# A nanobody against archaeal elongation factor 1-beta

The binder covers several beta strands and their neighboring loops on elongation factor 1-beta from a Nitrososphaeria archaeon. This surface mixes acidic side chains with an arginine and exposed methionine, phenylalanine and tyrosine residues. All structures and binding effects here are computed rather than measured, and may be mistaken.

Target sequence, possibly a single domain: MAKVFMIVRIMPTDEDVDLEELVSKIKSSLPENIEVSSTKIEPFAYGLNVLNVVFKMPDEEGYPAKLEEYLKSFEEISEFEIVGLSRT

Starting nanobody: QVQLVESGGGLVQAGGSLRLSCAASGIIFRDFITAWYRQDPGKQRALVARILRGGRTYYDDSVKGRFTISRDNAKNTVHLQMNSLKPEDTAVYYCNALNLRTMAGYWGQGTQVTVSS

Predicted complex (target, then binder):
Amino acid sequence: MAKVFMIVRIMPTDEDVDLEELVSKIKSSLPENIEVSSTKIEPFAYGLNVLNVVFKMPDEEGYPAKLEEYLKSFEEISEFEIVGLSRT
Amino acid sequence: QVQLVESGGGLVQAGGSLRLSCAASGIIFRDFITAWYRQDPGKQRALVARILRGGRTYYDDSVKGRFTISRDNAKNTVHLQMNSLKPEDTAVYYCNALNLRTMAGYWGQGTQVTVSS
Repeated sequence: MAKVFMIVRIMPTDEDVDLEELVSKIKSSLPENIEVSSTKIEPFAYGLNVLNVVFKMPDEEGYPAKLEEYLKSFEEISEFEIVGLSRT
Repeated sequence: QVQLVESGGGLVQAGGSLRLSCAASGIIFRDFITAWYRQDPGKQRALVARILRGGRTYYDDSVKGRFTISRDNAKNTVHLQMNSLKPEDTAVYYCNALNLRTMAGYWGQGTQVTVSS
């Protein structure tokens, strides 16, 4: 019943990365019980956008680490930061 | 108060080299994604090179193999080694520091690089 919403800000490797396509790739192989609740692309610097993703997962030990390892697997992601967290 | 100060620009003949430096006060570059951008007259600033917090680098295709970005965390400086310079490299070069957590961005005042043929 208890859920965690984790806001993650994702920086692509360069301006040529298609962030809409990256969203699709992220959604396609999510770890079990982790879902994408929302996404937003926003400008960060000249020509560089970042992708904000809200992930929904059970409020249980181990899920944040699973998400981080999943995101580290993407060649298109240069860095990411957990910028917010809320519980239901 | 955050301040980024570029130095090392100037006039150089084609084929020559310059080393740009950026010194920061008010922030620690180790915690920032840092970069060099360039601006041509009438155009928006464009990325030349970036160095991530972990040290991974990215370069625009036009400068690969000629330019090297580096960060000295002990001196709190970022550098751009510019080799084999071409007239097309003529621009104002800006130091940039970005904080991914806060979305804060800082810019230096720019330094002119002019490459004569």

Numbering runs sequentially along each chain, not by an antibody scheme. Mutations are always in the nanobody, and the residues they touch are the target's. Each design is made from and compared with the parent, the best design so far, beginning with the starting nanobody.

Design 1. What happens with Leu52 to Ser and Arg53 to Lys, both in CDR2? Leu52 rests against the target's Ser78 and Glu79, while Arg53 forms salt bridges with Glu79 and Glu81. Result: Computed binding is about the same, and the parent stays. Ser52 only grazes its neighbors, Lys53 keeps the salt bridges, and the binder's Arg50 and Arg56 gain hydrogen bonds to the target's backbone. Either positive side chain seems to suit the glutamate pair.

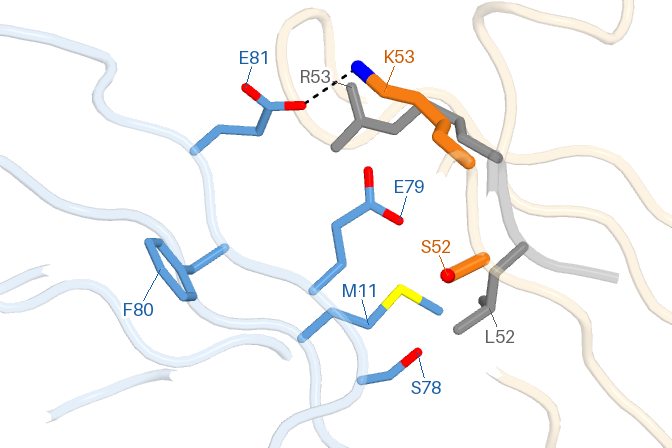
Arg53 to Lys and Leu52 to Ser near the target's Ser78, Glu79 and Glu81, with old side chains gray, new ones orange and target residues blue. The close-ups each come from a single predicted structure, whose polar contacts are dashed; a bond that most other predictions lack is treated as absent in the text.

Design 2. How does CDR3 respond to Arg101 to Ser with Met103 to Arg? Arg101 pairs with the target's Glu81, and Met103 lies against Arg9, Glu42, Phe44 and Val50. Result: Predicted affinity falls sharply, and no reliable binding pose emerges. Serine cannot form a salt bridge, and Arg103 would bring positive charge to a partly hydrophobic patch beside Arg9. Either could be responsible.

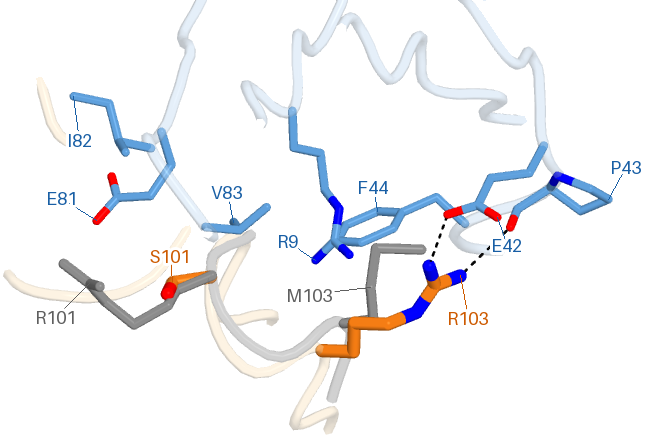
Met103 to Arg and Arg101 to Ser near the target's Arg9, Phe44 and Glu81.

Design 3. What do Leu52 to Trp and Leu100 to Phe do? Leu52 meets the target's Ser78 and Glu79. Leu100, in CDR3, sits among Arg9, Met11, Phe44, Glu79, Phe80 and Glu81, and its backbone hydrogen-bonds to Arg9. Result: The pair is computed to be strongly unfavorable, with no dependable placement of the binder. Rigid rings may need more room than one or both sites offer.

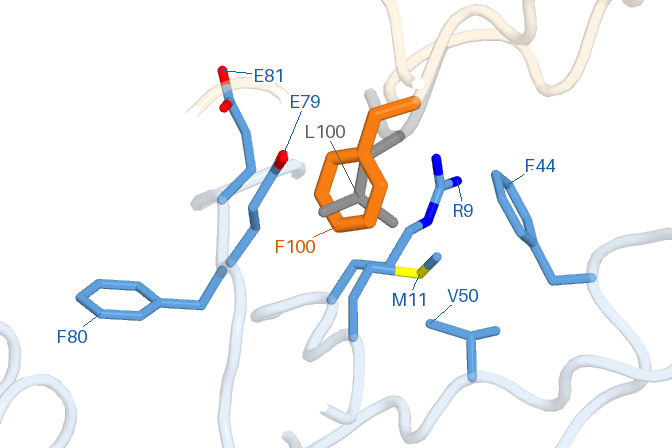
Leu100 to Phe among the target's Arg9, Met11, Phe44 and Phe80.

Design 4. What about Leu52 to Ser together with Leu98 to Gln? Leu52 lies by the target's Ser78 and Glu79, and Leu98, in CDR3, covers Phe44 and Ala45. Result: Computed binding goes up, and this design becomes the parent. Gln98 keeps leucine's contacts and adds a hydrogen bond to the backbone of Phe44, while Ser52 touches the target only lightly. The binder's Ile33 now reaches Phe44, and its Arg50 shifts from Met11 to Leu48. The new hydrogen bond is a plausible source of the gain, though neither mutation is tested alone.

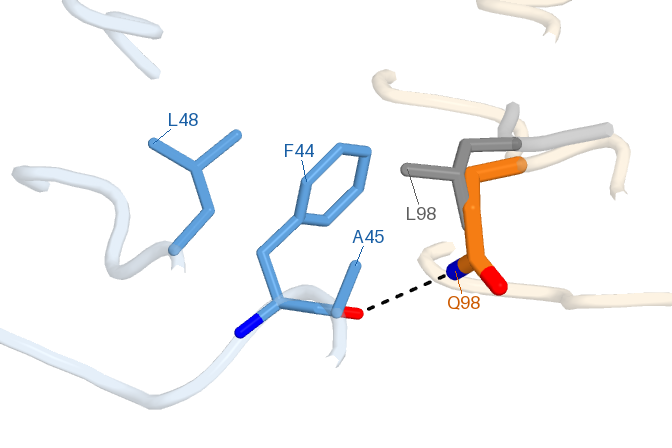
Leu98 to Gln beside the target's Phe44, Ala45 and Leu48.

Design 5. How do Arg50 to Tyr and Gly54 to Leu fare in CDR2? Arg50 touches the target's Leu48, and Gly54 has no steady partner. Result: The modelled interface deteriorates. Tyr50 meets Met11 and hydrogen-bonds to the backbone of Pro12 and Thr13, and Leu54 reaches Glu79. However, the binder's Gln98 loses its hydrogen bond and its Met103 leaves Glu42. The CDR2 gains may come at the expense of CDR3's fit.

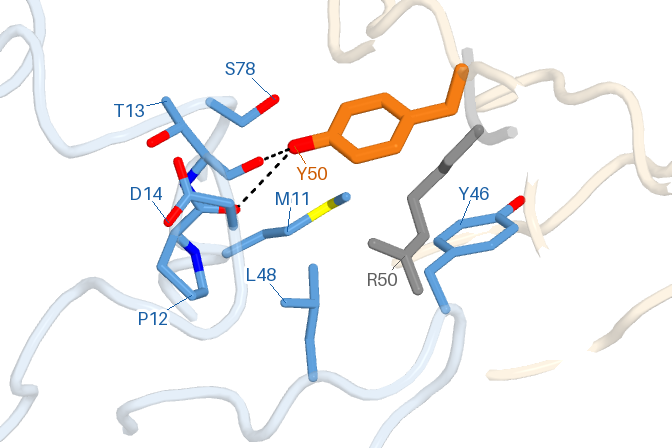
Arg50 to Tyr near the target's Met11, Pro12, Thr13 and Leu48.

Design 6. What follows from Arg53 to Pro and Leu100 to Val? Arg53 binds the target's Glu79 and Glu81 by charge, and Glu79 through its backbone too. Leu100 fills the space between Met11, Phe44 and Phe80. Result: Predicted affinity falls steeply. Pro53, with neither a charge nor a backbone NH, loses the salt bridges and the hydrogen bond. The shorter Val100 no longer reaches Met11, Glu79 or Phe80. Both losses probably matter.

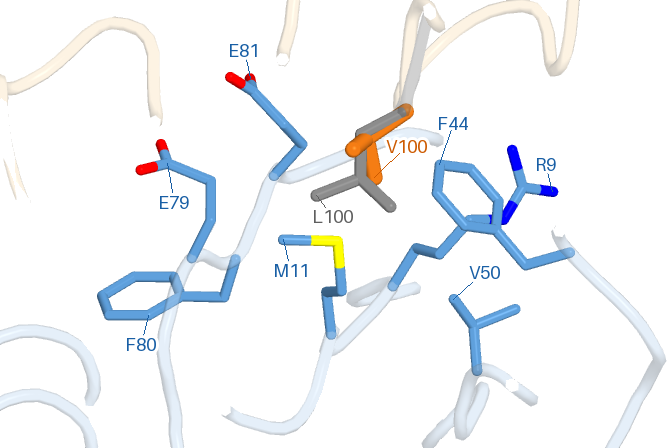
Leu100 to Val among the target's Arg9, Met11, Phe44 and Phe80.

Design 7. What is the effect of Arg50 to His with Tyr58 to Leu? Arg50 contacts the target's Leu48, while Tyr58, also in CDR2, lies along Asp14 and Glu15 and hydrogen-bonds to the latter. Result: Computed binding goes down by a wide margin. His50 touches Met11 instead, and Leu58 meets Thr13 and Asp14 but loses Glu15. Removing both a positive charge and a hydrogen-bonding hydroxyl likely suits this acidic loop poorly.

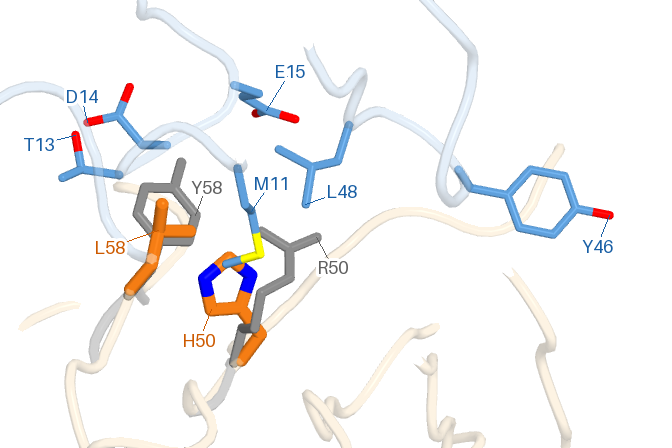
Tyr58 to Leu and Arg50 to His near the target's Met11, Asp14 and Glu15.

Design 8. How do Arg56 to Lys and Gln98 to Val compare with the parent? Arg56, in CDR2, touches the target's Thr13 and Ser78 and hydrogen-bonds to the backbone of Glu75 and Ile77. Gln98 covers Phe44 and Ala45 and bonds to the Phe44 backbone. Result: The change is computed to be unfavorable. Lys56 retains only the Ile77 bond, and Val98 only a nonpolar contact with Phe44. Valine's inability to replace the glutamine hydrogen bond may contribute, but both positions lose contacts.

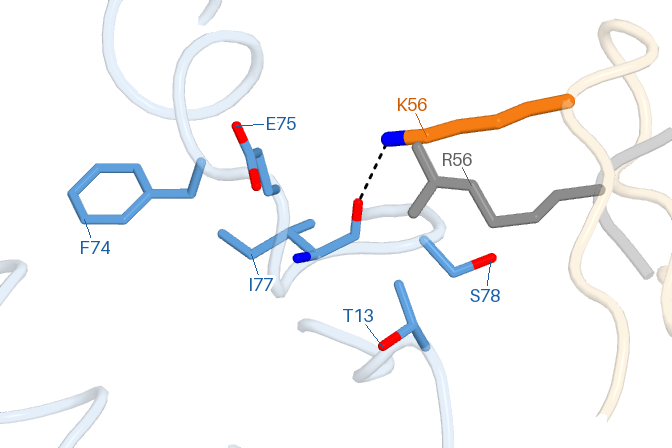
Arg56 to Lys near the target's Thr13, Glu75, Ile77 and Ser78.

Design 9. What comes of Arg50 to Pro and Ser52 to Gln? Arg50 leans on the target's Leu48, and Ser52 brushes Met11, Ser78 and Glu79. Result: Predicted affinity falls a long way, and the binder's position becomes uncertain. Proline could distort the strand leading into the CDR2 loop, although glutamine's part cannot be separated out.

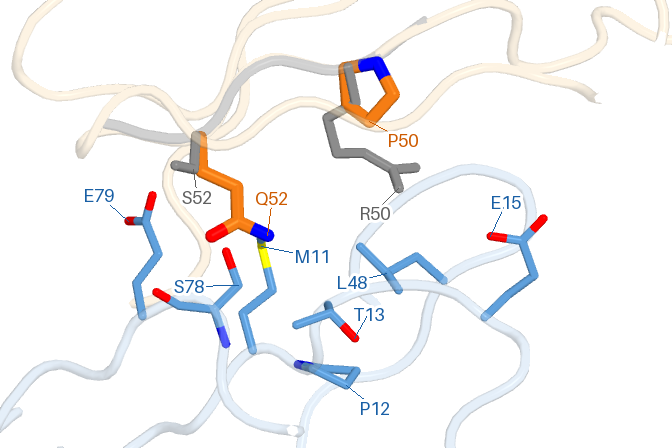
Arg50 to Pro and Ser52 to Gln, overlaid on the parent's pose near the target's Met11, Leu48 and Glu79.

Design 10. And if the mutations are Arg50 to Asp and Ser52 to Lys? Again, Arg50 starts against the target's Leu48, with Ser52 just reaching Met11, Ser78 and Glu79. Result: Computed binding goes far down, without a trustworthy pose. Asp50 would place negative charge near the target's Glu15, and the long, charged Lys52 may fit poorly beside Met11.

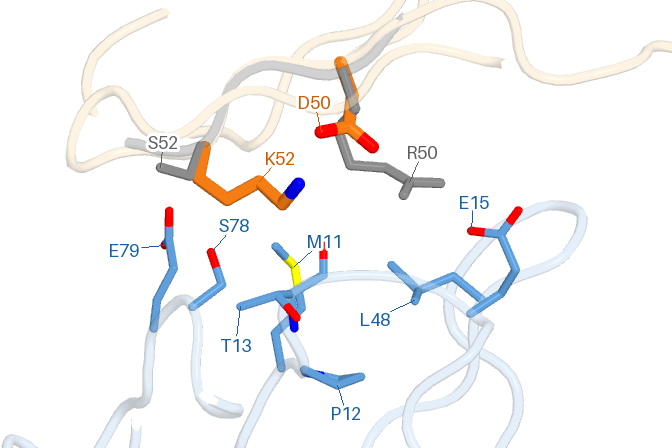
Arg50 to Asp and Ser52 to Lys, overlaid on the parent's pose near the target's Met11, Glu15 and Glu79.

Design 11. Where do Tyr58 to Arg and Leu100 to Pro lead? Tyr58 hydrogen-bonds to the target's Glu15, and Leu100 spans Arg9, Met11, Phe44 and Glu79 through Glu81. Result: The modelled interface deteriorates severely. Arg58 makes a salt bridge with Glu15, but Pro100 loses the whole stretch from Glu79 to Glu81, and the binder's Gln98 gives up its hydrogen bond. A reshaped CDR3 probably outweighs the added charge pair.

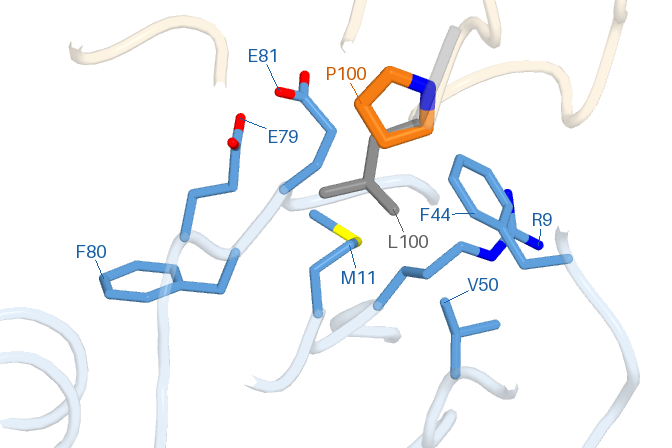
Leu100 to Pro among the target's Met11, Phe44, Glu79 and Phe80.

Design 12. What happens when Arg53 to Leu accompanies Leu100 to Asn? Arg53 pairs with the target's Glu79 and Glu81, and Leu100 nestles against Met11, Phe44 and Phe80. Result: This combination is computed to be highly unfavorable, and no convincing complex forms. The chemistry looks mismatched at both sites, with a greasy group facing acids and an amide facing hydrophobic side chains.

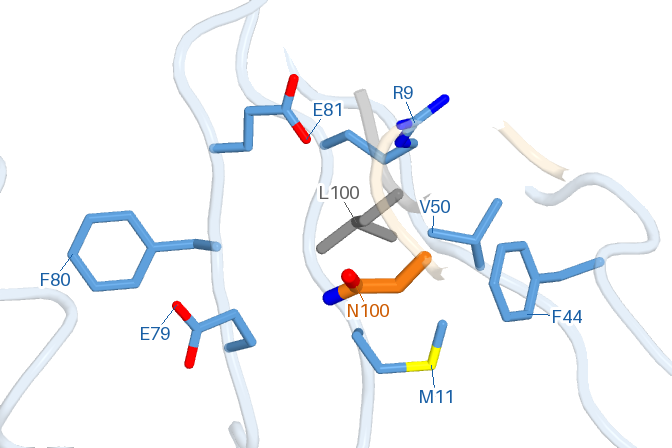
Leu100 to Asn among the target's Met11, Phe44 and Phe80.

Design 13. How does the binder take Arg53 to Phe and Thr102 to Ile? Arg53 bridges the target's Glu79 and Glu81, whereas Thr102, in CDR3, makes only glancing contact with Arg9. Result: There is a large fall in predicted affinity, and the pose is unresolved. Phenylalanine cannot form salt bridges, which is the likelier cause, though isoleucine could also disturb CDR3.

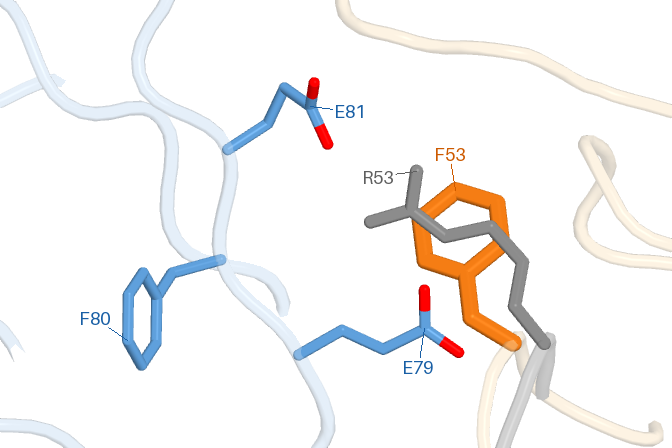
Arg53 to Phe, overlaid on the parent's pose beside the target's Glu79, Phe80 and Glu81.

Design 14. What does Arg56 to Lys do alongside Leu100 to Met? Arg56 bonds to the target's backbone at Glu75 and Ile77, and Leu100 sits among Arg9, Met11, Phe44 and Glu79 through Glu81. Result: Computed binding goes down. Lys56 holds only Ile77, while Met100 keeps most of leucine's contacts, gaining Ile10 and losing Glu81. Flexible methionine may fill this site less snugly than branched leucine, but the mutations share the outcome.

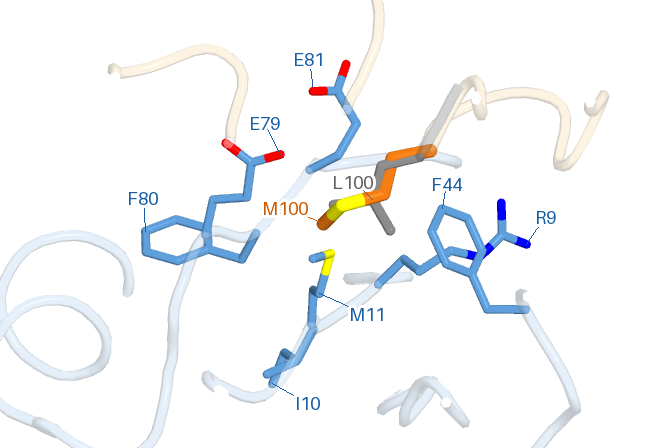
Leu100 to Met among the target's Arg9, Ile10, Met11 and Phe44.

Design 15. What if Leu100 to Met is paired with Tyr58 to Lys? Leu100 has the same neighbors as before, and Tyr58 contacts the target's Asp14 and hydrogen-bonds to Glu15. Result: Predicted affinity falls. Met100 reproduces all of leucine's contacts, so these reveal no fault there. Lys58 touches Asp14 but not Glu15, suggesting that positive charge alone may not replace a well-placed hydrogen bond.

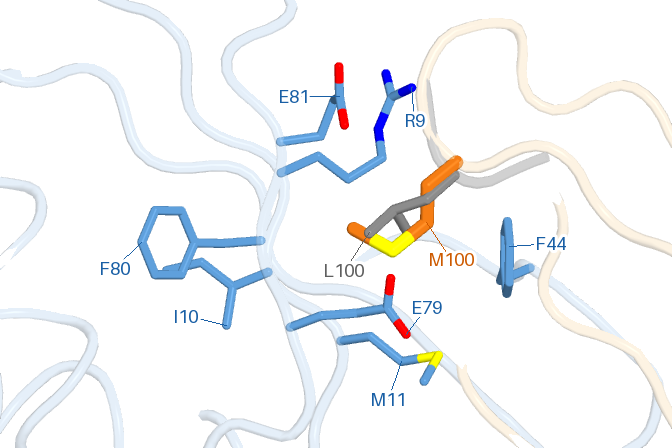
Leu100 to Met near the target's Met11, Phe44, Phe80 and Glu81.

Design 16. How do Arg56 to Gly and Tyr58 to Trp work together? Arg56 reaches the target's backbone at Glu75 and Ile77, and Tyr58 lies along Asp14 and Glu15. Result: The modelled interface deteriorates greatly, leaving no settled pose. Glycine has no side chain to bond with Ile77, and tryptophan may be too bulky or badly oriented to engage Glu15.

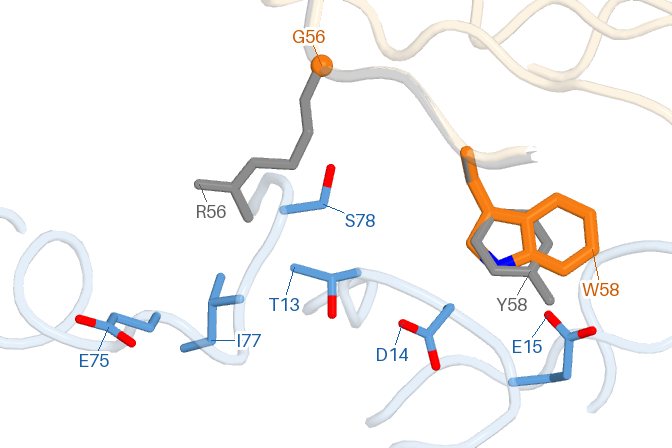
Tyr58 to Trp and Arg56 to Gly, overlaid on the parent's pose near the target's Asp14, Glu15 and Ile77.

Design 17. What is the outcome of Arg56 to Lys with Tyr58 to Gln? Arg56 touches the target's Thr13 and Ser78 and bonds to Glu75 and Ile77, while Tyr58 meets Asp14 and bonds to Glu15. Result: Predicted affinity rises, and this design becomes the parent. Lys56 keeps the Ile77 backbone bond, and Gln58 preserves both the Asp14 contact and the Glu15 bond. A slimmer polar group may suit this loop, but the contacts alone do not explain the gain. Lys56 evidently need not be harmful, which points toward its partner mutations in designs 8 and 14.

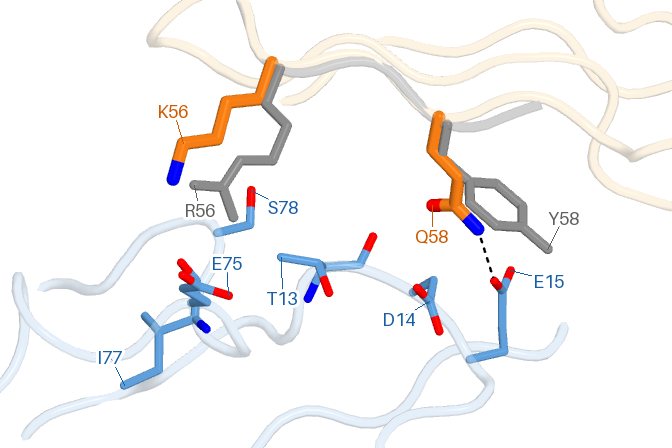
Arg56 to Lys and Tyr58 to Gln near the target's Asp14, Glu15 and Ile77.

Design 18. What do Asn99 to Ile and Arg101 to Lys bring to CDR3? Asn99 skims the target's Phe44. Arg101 pairs with Glu81 and hydrogen-bonds to the Ile82 backbone, while its own backbone bonds to Arg9. Result: Computed binding goes down sharply, and the binder cannot be reliably placed. Lysine keeps the charge but may not reach Glu81 and Ile82 together, and Ile99 could alter the loop's shape.

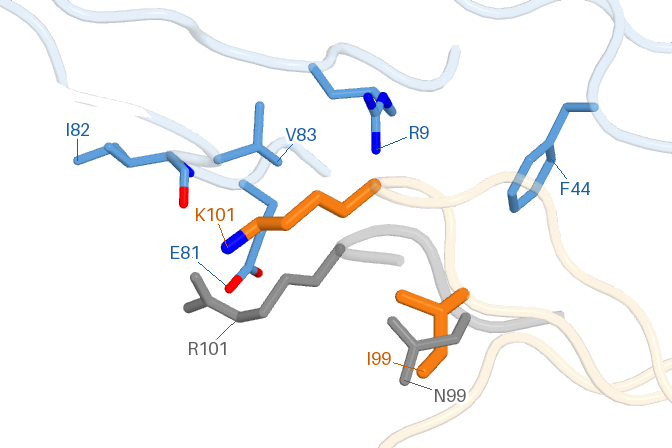
Arg101 to Lys and Asn99 to Ile, overlaid on the parent's pose near the target's Phe44, Glu81 and Ile82.

Design 19. What about Ile33 to Lys and Met103 to Gln? Ile33, in CDR1, contacts the target's Met11, Phe44 and Glu79, and Met103 lies against Arg9, Glu42, Phe44 and Val50. Result: The pair is computed to be very unfavorable, with no credible pose. Both mutations put polar groups where nonpolar side chains cover Phe44, probably weakening the hydrophobic center of the interface.

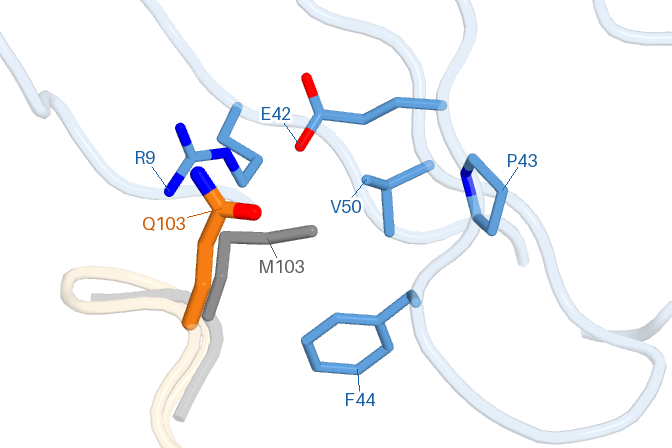
Met103 to Gln, overlaid on the parent's pose near the target's Arg9, Glu42, Phe44 and Val50.

Design 17 is the best overall, with a confidently modelled interface and higher predicted affinity than the start. It carries Leu52 to Ser, Arg56 to Lys, Tyr58 to Gln and Leu98 to Gln.

Final nanobody: QVQLVESGGGLVQAGGSLRLSCAASGIIFRDFITAWYRQDPGKQRALVARISRGGKTQYDDSVKGRFTISRDNAKNTVHLQMNSLKPEDTAVYYCNAQNLRTMAGYWGQGTQVTVSS

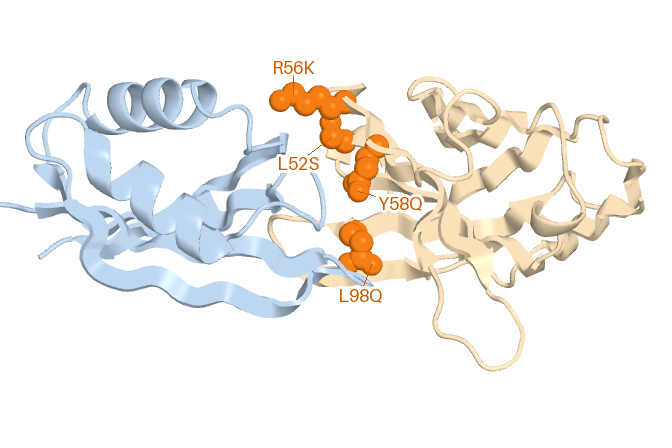
The whole final complex, with the target pale blue, the binder pale orange and the side chains that differ from the start as orange spheres.

What does this target want from a binder? Because the mutations come in pairs, each preference is an inference. The predictions favor nonpolar cover over the target's Met11 and Phe44, supplied by the binder's Ile33, Leu100 and Met103, with leucine preferred at 100. In the framework, the binder's Tyr37, Arg45 and Trp107 rest against the target's Tyr46.

Around that center, the predictions favor positive charge facing the acids: arginine or lysine at binder position 53 for the target's Glu79 and Glu81, Arg101 for Glu81, and Arg50, which pairs with Glu15 in the final model. They also favor well-placed hydrogen bonds, from the binder's Gln98 to the Phe44 backbone, Lys56 to the Ile77 backbone, Gln58 to Glu15 and the small Ser52 to Glu79.

The changes to avoid, by these predictions, are polar replacements at binder positions 33, 100 and 103, loss of positive charge at 50, 53 or 101, proline at 50, 53 or 100, and larger rings at 52, 58 or 100.